Engineer: What is the target, and where is its binding site?

Analyst: It is a Crp/Fnr family transcriptional regulator from Muribaculaceae, possibly just one domain. The site is a largely acidic surface formed by two helices, nearby strands and a loop.

Engineer: The target sequence is: MPHPIDILRKLHNFPDEIIERVQELMVDEHVRKGYCIESLRPTPGGTAFYIKKGAARTFYIDKGREYTLSFAFDDDFIITNTLTGIGPGVPMNVMFLEDSDIVTFVHSEMHQTIHEGISDVSPLEWTMFLNAILYEYAGYLEERLFNLYNASARERYEWVLRRYPRLGEVATTTQIASFLGITKETLYRIRGGKYSAR

The starting antibody Fv is: VH: EVQLVESGGGLVQPGGSLRLSCAASGYTFTYYVLHWVRQAPGKGLEWIGGINPDTGATIFSPKFKGRFTISADTSKNTAYLQMNSLRAEDTAVYYCARLRRYAPNHYWGQGTLVTVSS VL: DIQMTQSPSSLSASVGDRVTITCRASSSDIHVVAHWYQQKPGKAPKLLIYSSTSLQSGVPSRFSGSRSGTDFTLTISSLQPEDFATYYCQQSLGLFTFGQGTKVEIK

Here is the predicted structure of the unmutated complex.
């Protein structure tokens, strides 16, 4: 199973000496299906993590409606709007769709309850690390934006199944339709061989 | 290969002072926090504190804050533990260690014995 | 600061036995982890398990670590004669704190 270290080394050309230092930012954890991270109590420095094995979705609730923002599976990063301080002003939630092995990112000098820590990792190195993660996440957002503007409902559905082959095993029809920005009825028609009527 | 070598231990009278040294080699000295840990005879491990050699910043166990000081000389790749007003209960083997919070590969010296006795 | 309460203080076991040592953290913060060290008389501690569950390179696979809530566990699946030693847990969020140690004696 790849680890965020492998991504940093291979895709962002981080030197081995820097890789050894930034390992201090990474805590391996296991979470159970149904575990939910509520943004009402974000960790200082934001909420970011990586899925080694598993599945999660991000969503928010606005005026009684649930809106699925993203799905994440093996090797995906999850970054909440509390990391940047910029967002729609509503809390974003993360829920795990199956038992998952994750890596959370922690900088000890920024931990809200432990103020006496010191770190091997400089503020510059922390910023370089975050930049690499945000770069990966930005690519995903661009792909999603392209599909929302340029793809039919059927093309969106085909894209999401290619991107997330296990999606139908872990997510409900309602959650998938919400992510695609279509109605549940439209998604049923696409599955039944009738599509693009919208 | 990473090596840490403590020196400066020995016999000292109560009320005395002693400076221990930890010579580091095999890695970039300024890249890692160095720690001091002690072990009294027949007792467990007790963390004293650490230093970031690049910034000079230190952290200490509350028990030792104010009694001991930690410093580093980056030109010699050496960290120091200054101990003042020593007491019999400070008798211990003193280790320096390169410890990590979450990462693998922790390194320890072999320790230097400090005996506080009249 | 975060305390680690280690138990038992000592135990005796036979070669081949499964041995379990536990540390309890005083904080439920999910970023608290336990490292596990082995120390033989006259020697510096040796890292066995880092970050609660990960095996240090070169350490035999009979050693494993686990976490349940605030409880951290070191397990030796089949005790060997060379495993006679004292074992320590250590947490590293904020300050560094060692457990009291567990002496393992071979019958």
């Amino acid at each position: 199973m790849p680890h965020p270290i492998d991504i940093l080394r291979k895709l962002h050309n981080f030197p081995d000496e820097i890789i050894e230092r930034v390992q201090e930012l990474m805590v391996d954890e296991h979470v159970r299906k149904g575990y939910c991270i509520e943004s009402l109590r974000p960790t200082p420095g934001g909420t970011a993590f990586y899925i080694k094995k598993g599945a999660a979705r991000t969503f928010y609730i606005d005026k009684g409606r649930e809106y699925t923002l993203s799905f994440a599976f093996d090797d995906d990063f999850i970054i909440t709007n509390t990391l940047t301080g910029i967002g729609p002003g509503v809390p974003m939630n993360v829920m795990f769709l199956e038992d998952s092995d994750i890596v959370t990112f922690v900088h000890s000098e920024m931990h809200q309850t432990i103020h006496e820590g010191i770190s091997d990792v400089s503020p510059l190195e922390w910023t370089m690390f975050l930049n690499a993660i945000l770069y990966e996440y930005a690519g995903y957002l661009e792909e999603r934006l392209f599909n929302l503007y340029n793809a039919s409902a059927r093309e969106r559905y085909e894209w999401v199944l290619r991107r997330y082959p296990r999606l139908g095993e872990v997510a409900t029809t309602t959650q998938i339709a919400s992510f695609l920005g279509i109605t549940k009825e439209t998604l049923y028609r696409i599955r039944g061989g009738k599509y693009s009527a919208r | 290969e990473v090596q840490l070598v403590e020196s400066g231990g020995g016999l000292v009278q109560p009320g005395g002072s002693l400076r221990l040294s930890c010579a580091a080699s095999g890695y970039t000295f300024t890249y890692y926090v160095l720690h001091w840990v002690r072990q009294a005879p027949g007792k467990g491990l007790e963390w004293i504190g650490g230093i970031n050699p690049d910034t000079g910043a230190t952290i200490f166990s509350p028990k030792f804050k104010g009694r001991f000081t930690i410093s580093a000389d980056t030109s010699k790749n050496t960290a120091y533990l200054q101990m003042n007003s020593l007491r019999a209960e400070d008798t211990a083997v003193y280790y320096c260690a390169r410890l990590r919070r979450y990462a693998p590969n922790h390194y320890w010296g072999q320790g230097t014995l400090v005996t506080v006795s009249s | 600061d975060i305390q680690m309460t280690q138990s038992p203080s000592s135990l005796s076991a036979s070669v081949g036995d499964r041995v379990t040592i536990t540390c309890r953290a005083s904080s439920s913060d999910i970023h608290v982890v336990a490292h596990w060290y082995q120390q033989k008389p006259g020697k510096a501690p040796k890292l066995l398990i880092y970050s609660s569950t990960s095996l240090q390179s070169g350490v035999p696979s009979r050693f494993s670590g686990s976490r349940s809530g605030t409880d951290f566990t070191l397990t030796i699946s089949s005790l060997q004669p060379e495993d006679f030693a004292t074992y320590y847990c250590q947490q590293s969020l904020g300050l560094f704190t060692f457990g009291q140690g567990t002496k393992v004696e071979i019958k």

How should I read the positions?

Analyst: Numbering is sequential along each chain. Binder residues carry VH or VL, and unlabelled residues are the target's. Every structure and binding effect here is computed, not measured.

Engineer: Estimate whether VH V33A improves, impairs or maintains binding.

Analyst: It likely maintains it. In CDR-H1, VH V33 rests against I118 and hydrogen-bonds through its backbone to D120. Alanine loses the nonpolar contact but keeps the bond, which may be why the smaller side chain is tolerated. The starting design remains the running best.

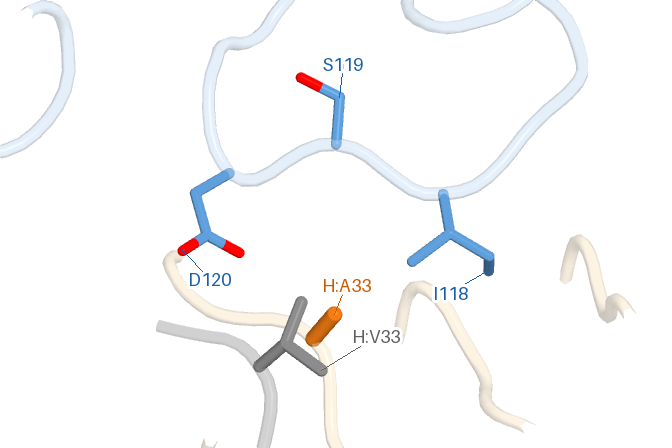
VH V33A beside I118, S119 and D120, with the old side chain gray, the new one orange and target residues blue. Only one of the repeated predictions is pictured each time, with dashes for its possible hydrogen bonds; the text counts only contacts that most of the models share.

Engineer: Is VH A103N + VL D29Y an upgrade or a downgrade?

Analyst: Neither; the prediction is a sideways move. In CDR-H3, VH A103 touches Q23 and makes a backbone hydrogen bond to E24, while asparagine bonds to the backbone of both. In CDR-L1, VL D29Y trades a hydrogen bond to H111 for one to E109. Gains and losses elsewhere seem to balance too, and neither mutation is kept.

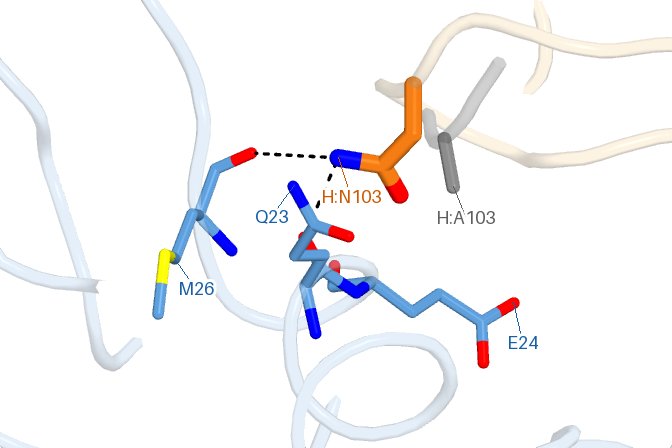
VH A103N with Q23, E24 and M26.

Engineer: Does VH N52Y + VH A103G weaken or strengthen the association?

Analyst: It is predicted to weaken it greatly, so the pair is dropped. VH N52, in CDR-H2, normally hydrogen-bonds to the S119 backbone. A bulky tyrosine may not fit against that loop, and glycine removes the methyl group of VH A103 near Q23. The mutant has no reliable modelled pose, so both explanations are guesses.

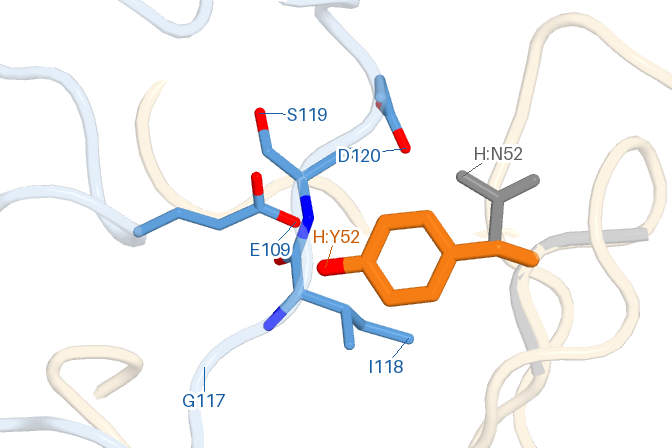
VH N52Y overlaid on the earlier pose, with E109 and the G117 to D120 loop.

Engineer: What would you estimate for VH Y31F + VH R100Q?

Analyst: It likely impairs binding, and is not kept. VH F31 preserves the tyrosine's contacts with E17 and R21. VH R100, in CDR-H3, forms salt bridges with E24 and D120 and hydrogen-bonds to the backbone of E20 and R21, whereas neutral glutamine merely lies against E24. Losing that network is the probable cause, though the mutations come together.

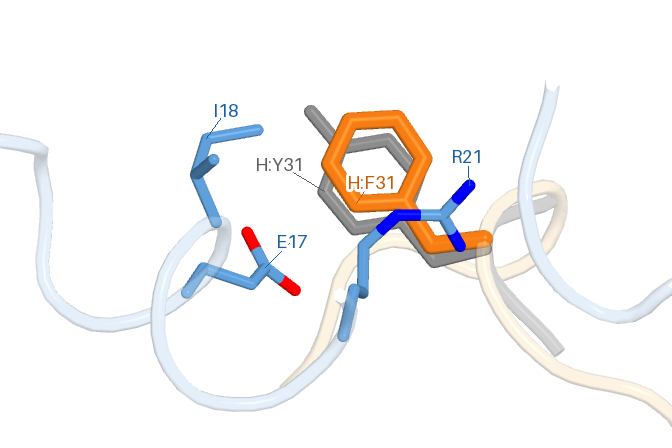
VH Y31F with E17, I18 and R21.

Engineer: Would VH Y32K + VH R100D be an upgrade or a downgrade?

Analyst: A large predicted downgrade, also discarded. Lysine replaces the VH Y32 ring that contacts and hydrogen-bonds to E20. Aspartate puts a negative charge where VH R100 bridges E24 and D120. Repulsion is plausible, but no dependable pose emerges to show it.

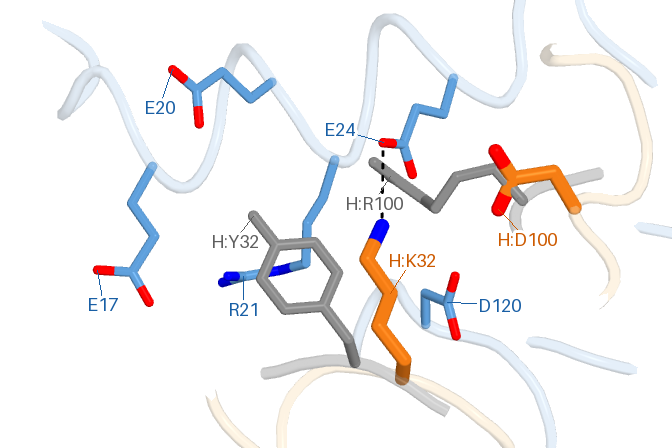
VH R100D and VH Y32K with E17, E20, R21, E24 and D120.

Engineer: Does VH Y31F + VH R101M weaken or strengthen binding?

Analyst: Neither, in the prediction. VH F31 again keeps its contacts. Methionine gives up VH R101's packing against E24 and S108 and its hydrogen bond to the I118 backbone, but retains the backbone bond to E24. This arginine forms no salt bridge, which may explain why its charge seems dispensable. The running best is unchanged.

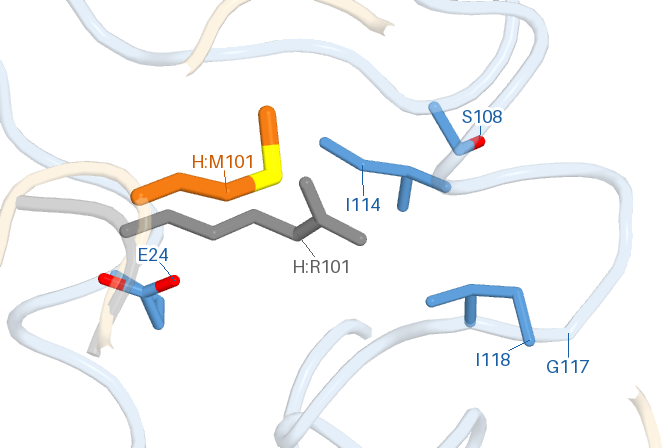
VH R101M with E24, S108, I114, G117 and I118.

Engineer: Estimate the effect of VL I30R on binding.

Analyst: It likely improves it. The CDR-L1 isoleucine only grazes E29, while the longer, positive arginine forms a salt bridge with it and a hydrogen bond to Y35. These appear to outweigh a few lost VH contacts. This mutant becomes the running best.

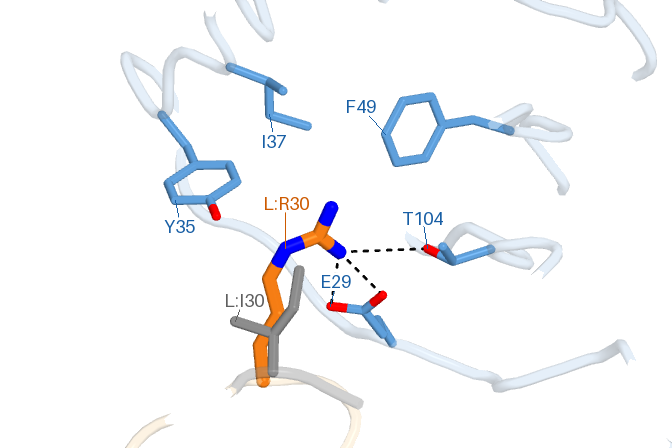
VL I30R with E29, Y35, I37, F49 and T104.

Engineer: From there, is VH R100H an upgrade or a downgrade?

Analyst: A predicted downgrade, so arginine stays. Histidine makes a hydrogen bond to D120 but loses both salt bridges and the bonds to the E20 and R21 backbone. Shorter and mostly neutral, it seems unable to tie the helix and loop together. This single mutation isolates the value of VH R100.

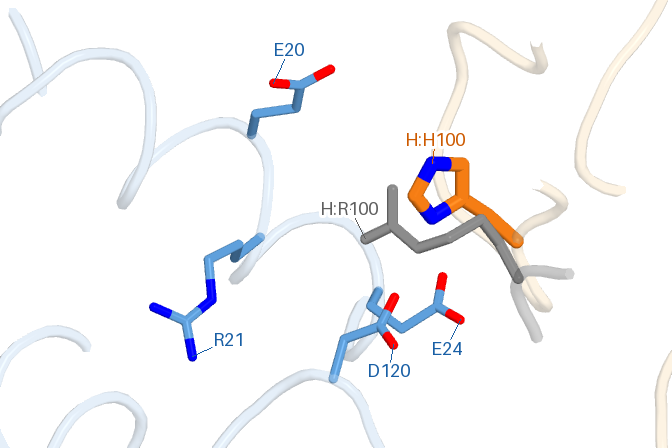
VH R100H with E20, R21, E24 and D120.

Engineer: Does VH R98H + VH R100Q weaken or strengthen the association?

Analyst: It is expected to weaken it sharply, and is set aside. The mutant has no trustworthy pose, and two CDR-H3 arginines facing acidic residues are gone. VH R98 only brushes E20 in the running best, although it forms a salt bridge there in the starting design. The earlier mutant containing VH R100Q suffers less, so VH R98 may matter too, but the backgrounds differ.

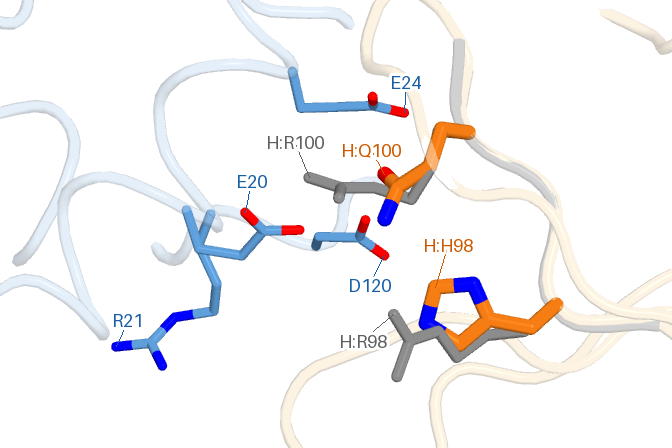
VH R100Q and VH R98H overlaid on the earlier pose, with E20, R21, E24 and D120.

Engineer: Estimate whether VH V33M + VL L93Y improves, impairs or maintains binding.

Analyst: It likely improves it. Methionine keeps valine's contacts with I118 and D120 and extends to S119, while VH N52 and VH T55 gain hydrogen bonds to the G117 backbone. In CDR-L3, VL L93 lies against H111, T113 and I114, whereas tyrosine sits against E109. A closer fit to the loop may help, but neither mutation can take the credit alone. Both join the running best.

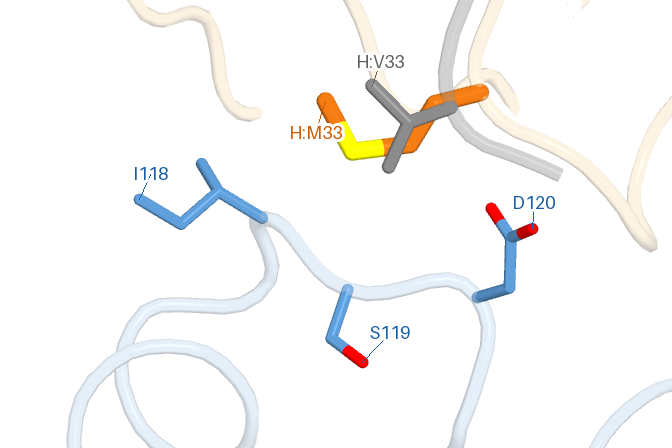
VH V33M with I118, S119 and D120.

Engineer: Is VH P104G + VL G94K an upgrade or a downgrade?

Analyst: A predicted upgrade, and both are carried forward. The direct contacts don't explain it. VH P104 scarcely reaches Q23, and glycine makes no lasting contact. VL G94K loses a backbone hydrogen bond to E109, and the lysine only skims Q112. Elsewhere, VH R101 gains contact with M110, VH Y102 with V106 and VL H31 with E109. Perhaps removing proline lets CDR-H3 settle, or added positive charge suits the acidic surface.

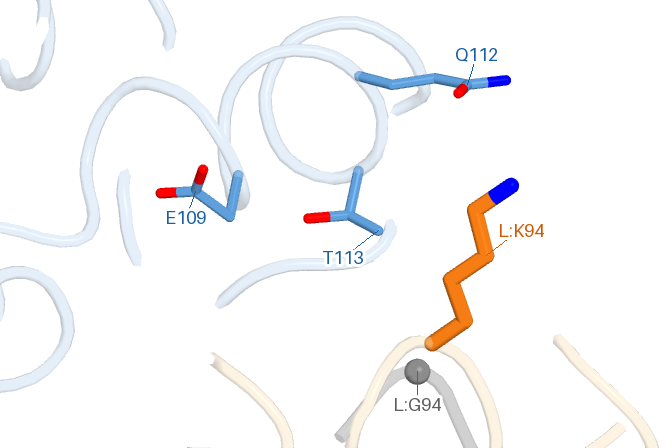
VL G94K with E109, Q112 and T113.

Engineer: Does VH R100Y weaken or strengthen binding?

Analyst: It is predicted to weaken it severely, leaving no credible pose, so VH R100 stays. Tyrosine is large but uncharged, and cannot reproduce the salt bridges to E24 and D120. Alongside the other replacements, this suggests the position needs positive charge and flexible reach.

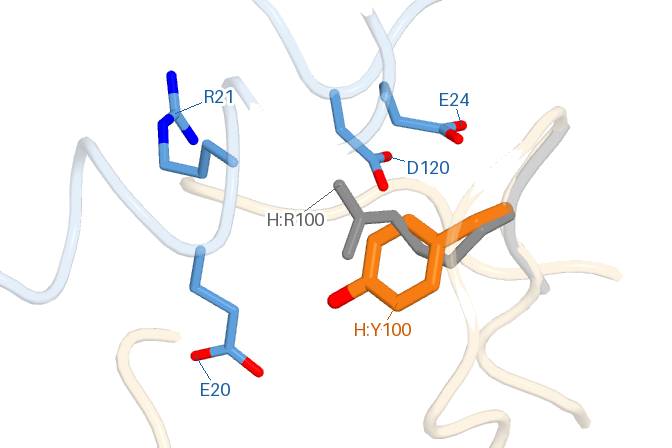
VH R100Y overlaid on the earlier pose, with E20, R21, E24 and D120.

Engineer: What is your estimate for VH Y32F + VH Y102G?

Analyst: It likely impairs binding. VH F32 still contacts E20, R21 and D120, but lacks the hydroxyl for the E20 hydrogen bond. VH Y102 covers E24, V27, V106 and M110 and makes a backbone bond to E24, while glycine hardly meets the target. Uncovering that nonpolar patch may be the greater cost, though the two aren't separated. A new salt bridge from VL K94 to E116 does not make up the loss, and both tyrosines stay.

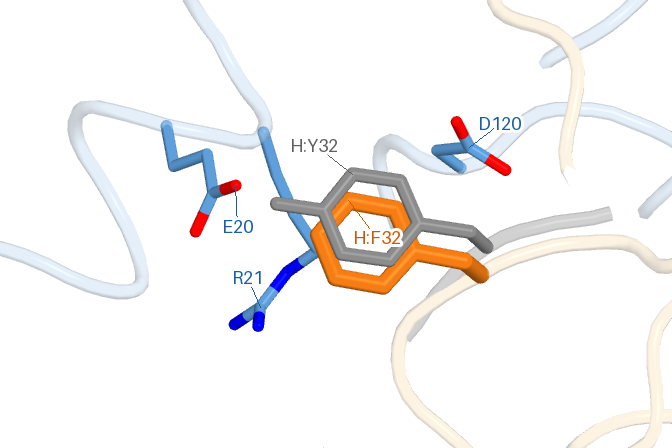
VH Y32F with E20, R21 and D120.

Engineer: Is VH T55Q + VH A57Y an upgrade or a downgrade?

Analyst: A steep predicted downgrade, and neither is kept. In CDR-H2, VH T55 hydrogen-bonds to the G117 backbone and VH A57 nestles against that glycine. Larger side chains could crowd this close approach, but the mutant's pose is too uncertain to tell.

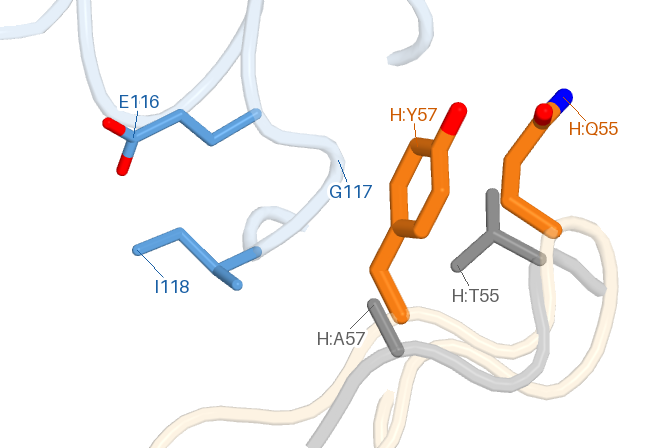
VH A57Y and VH T55Q with E116, G117 and I118.

Engineer: Which design comes out best overall?

Analyst: The one carrying VH V33M + VH P104G + VL I30R + VL L93Y + VL G94K. It is predicted to bind far better than the start, with a confidently modelled interface.

Its sequence is: VH: EVQLVESGGGLVQPGGSLRLSCAASGYTFTYYMLHWVRQAPGKGLEWIGGINPDTGATIFSPKFKGRFTISADTSKNTAYLQMNSLRAEDTAVYYCARLRRYAGNHYWGQGTLVTVSS VL: DIQMTQSPSSLSASVGDRVTITCRASSSDRHVVAHWYQQKPGKAPKLLIYSSTSLQSGVPSRFSGSRSGTDFTLTISSLQPEDFATYYCQQSYKLFTFGQGTKVEIK

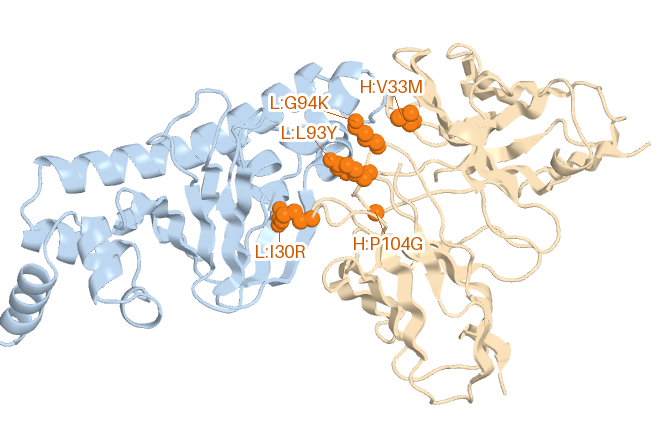
The final complex, with the target pale blue, the binder pale orange and side chains that differ from the start as orange spheres.

Engineer: So what does this target want from a binder?

Analyst: The predictions favor arginines placed against its acidic residues. VH R100 has the strongest support, bridging E24 and D120. VL R30 pairs with E29 and Y35, and VH R98 with E20. They also favor tyrosines at VH 32, bonding to E20, and VH 102, covering V27, V106 and M110, though these are only changed in pairs.

Along the G117 to D120 loop, the favored arrangement is methionine at VH 33 with compact residues at VH 52, 55 and 57. VL Y93, VL K94 and VH G104 belong to favored pairs, with their individual contributions unknown. VH 31 appears to tolerate phenylalanine, and VH 101 methionine.

The changes to avoid, by these predictions, are replacing VH R100, stripping the ring from VH 102 and adding bulk where CDR-H2 meets the target's loop.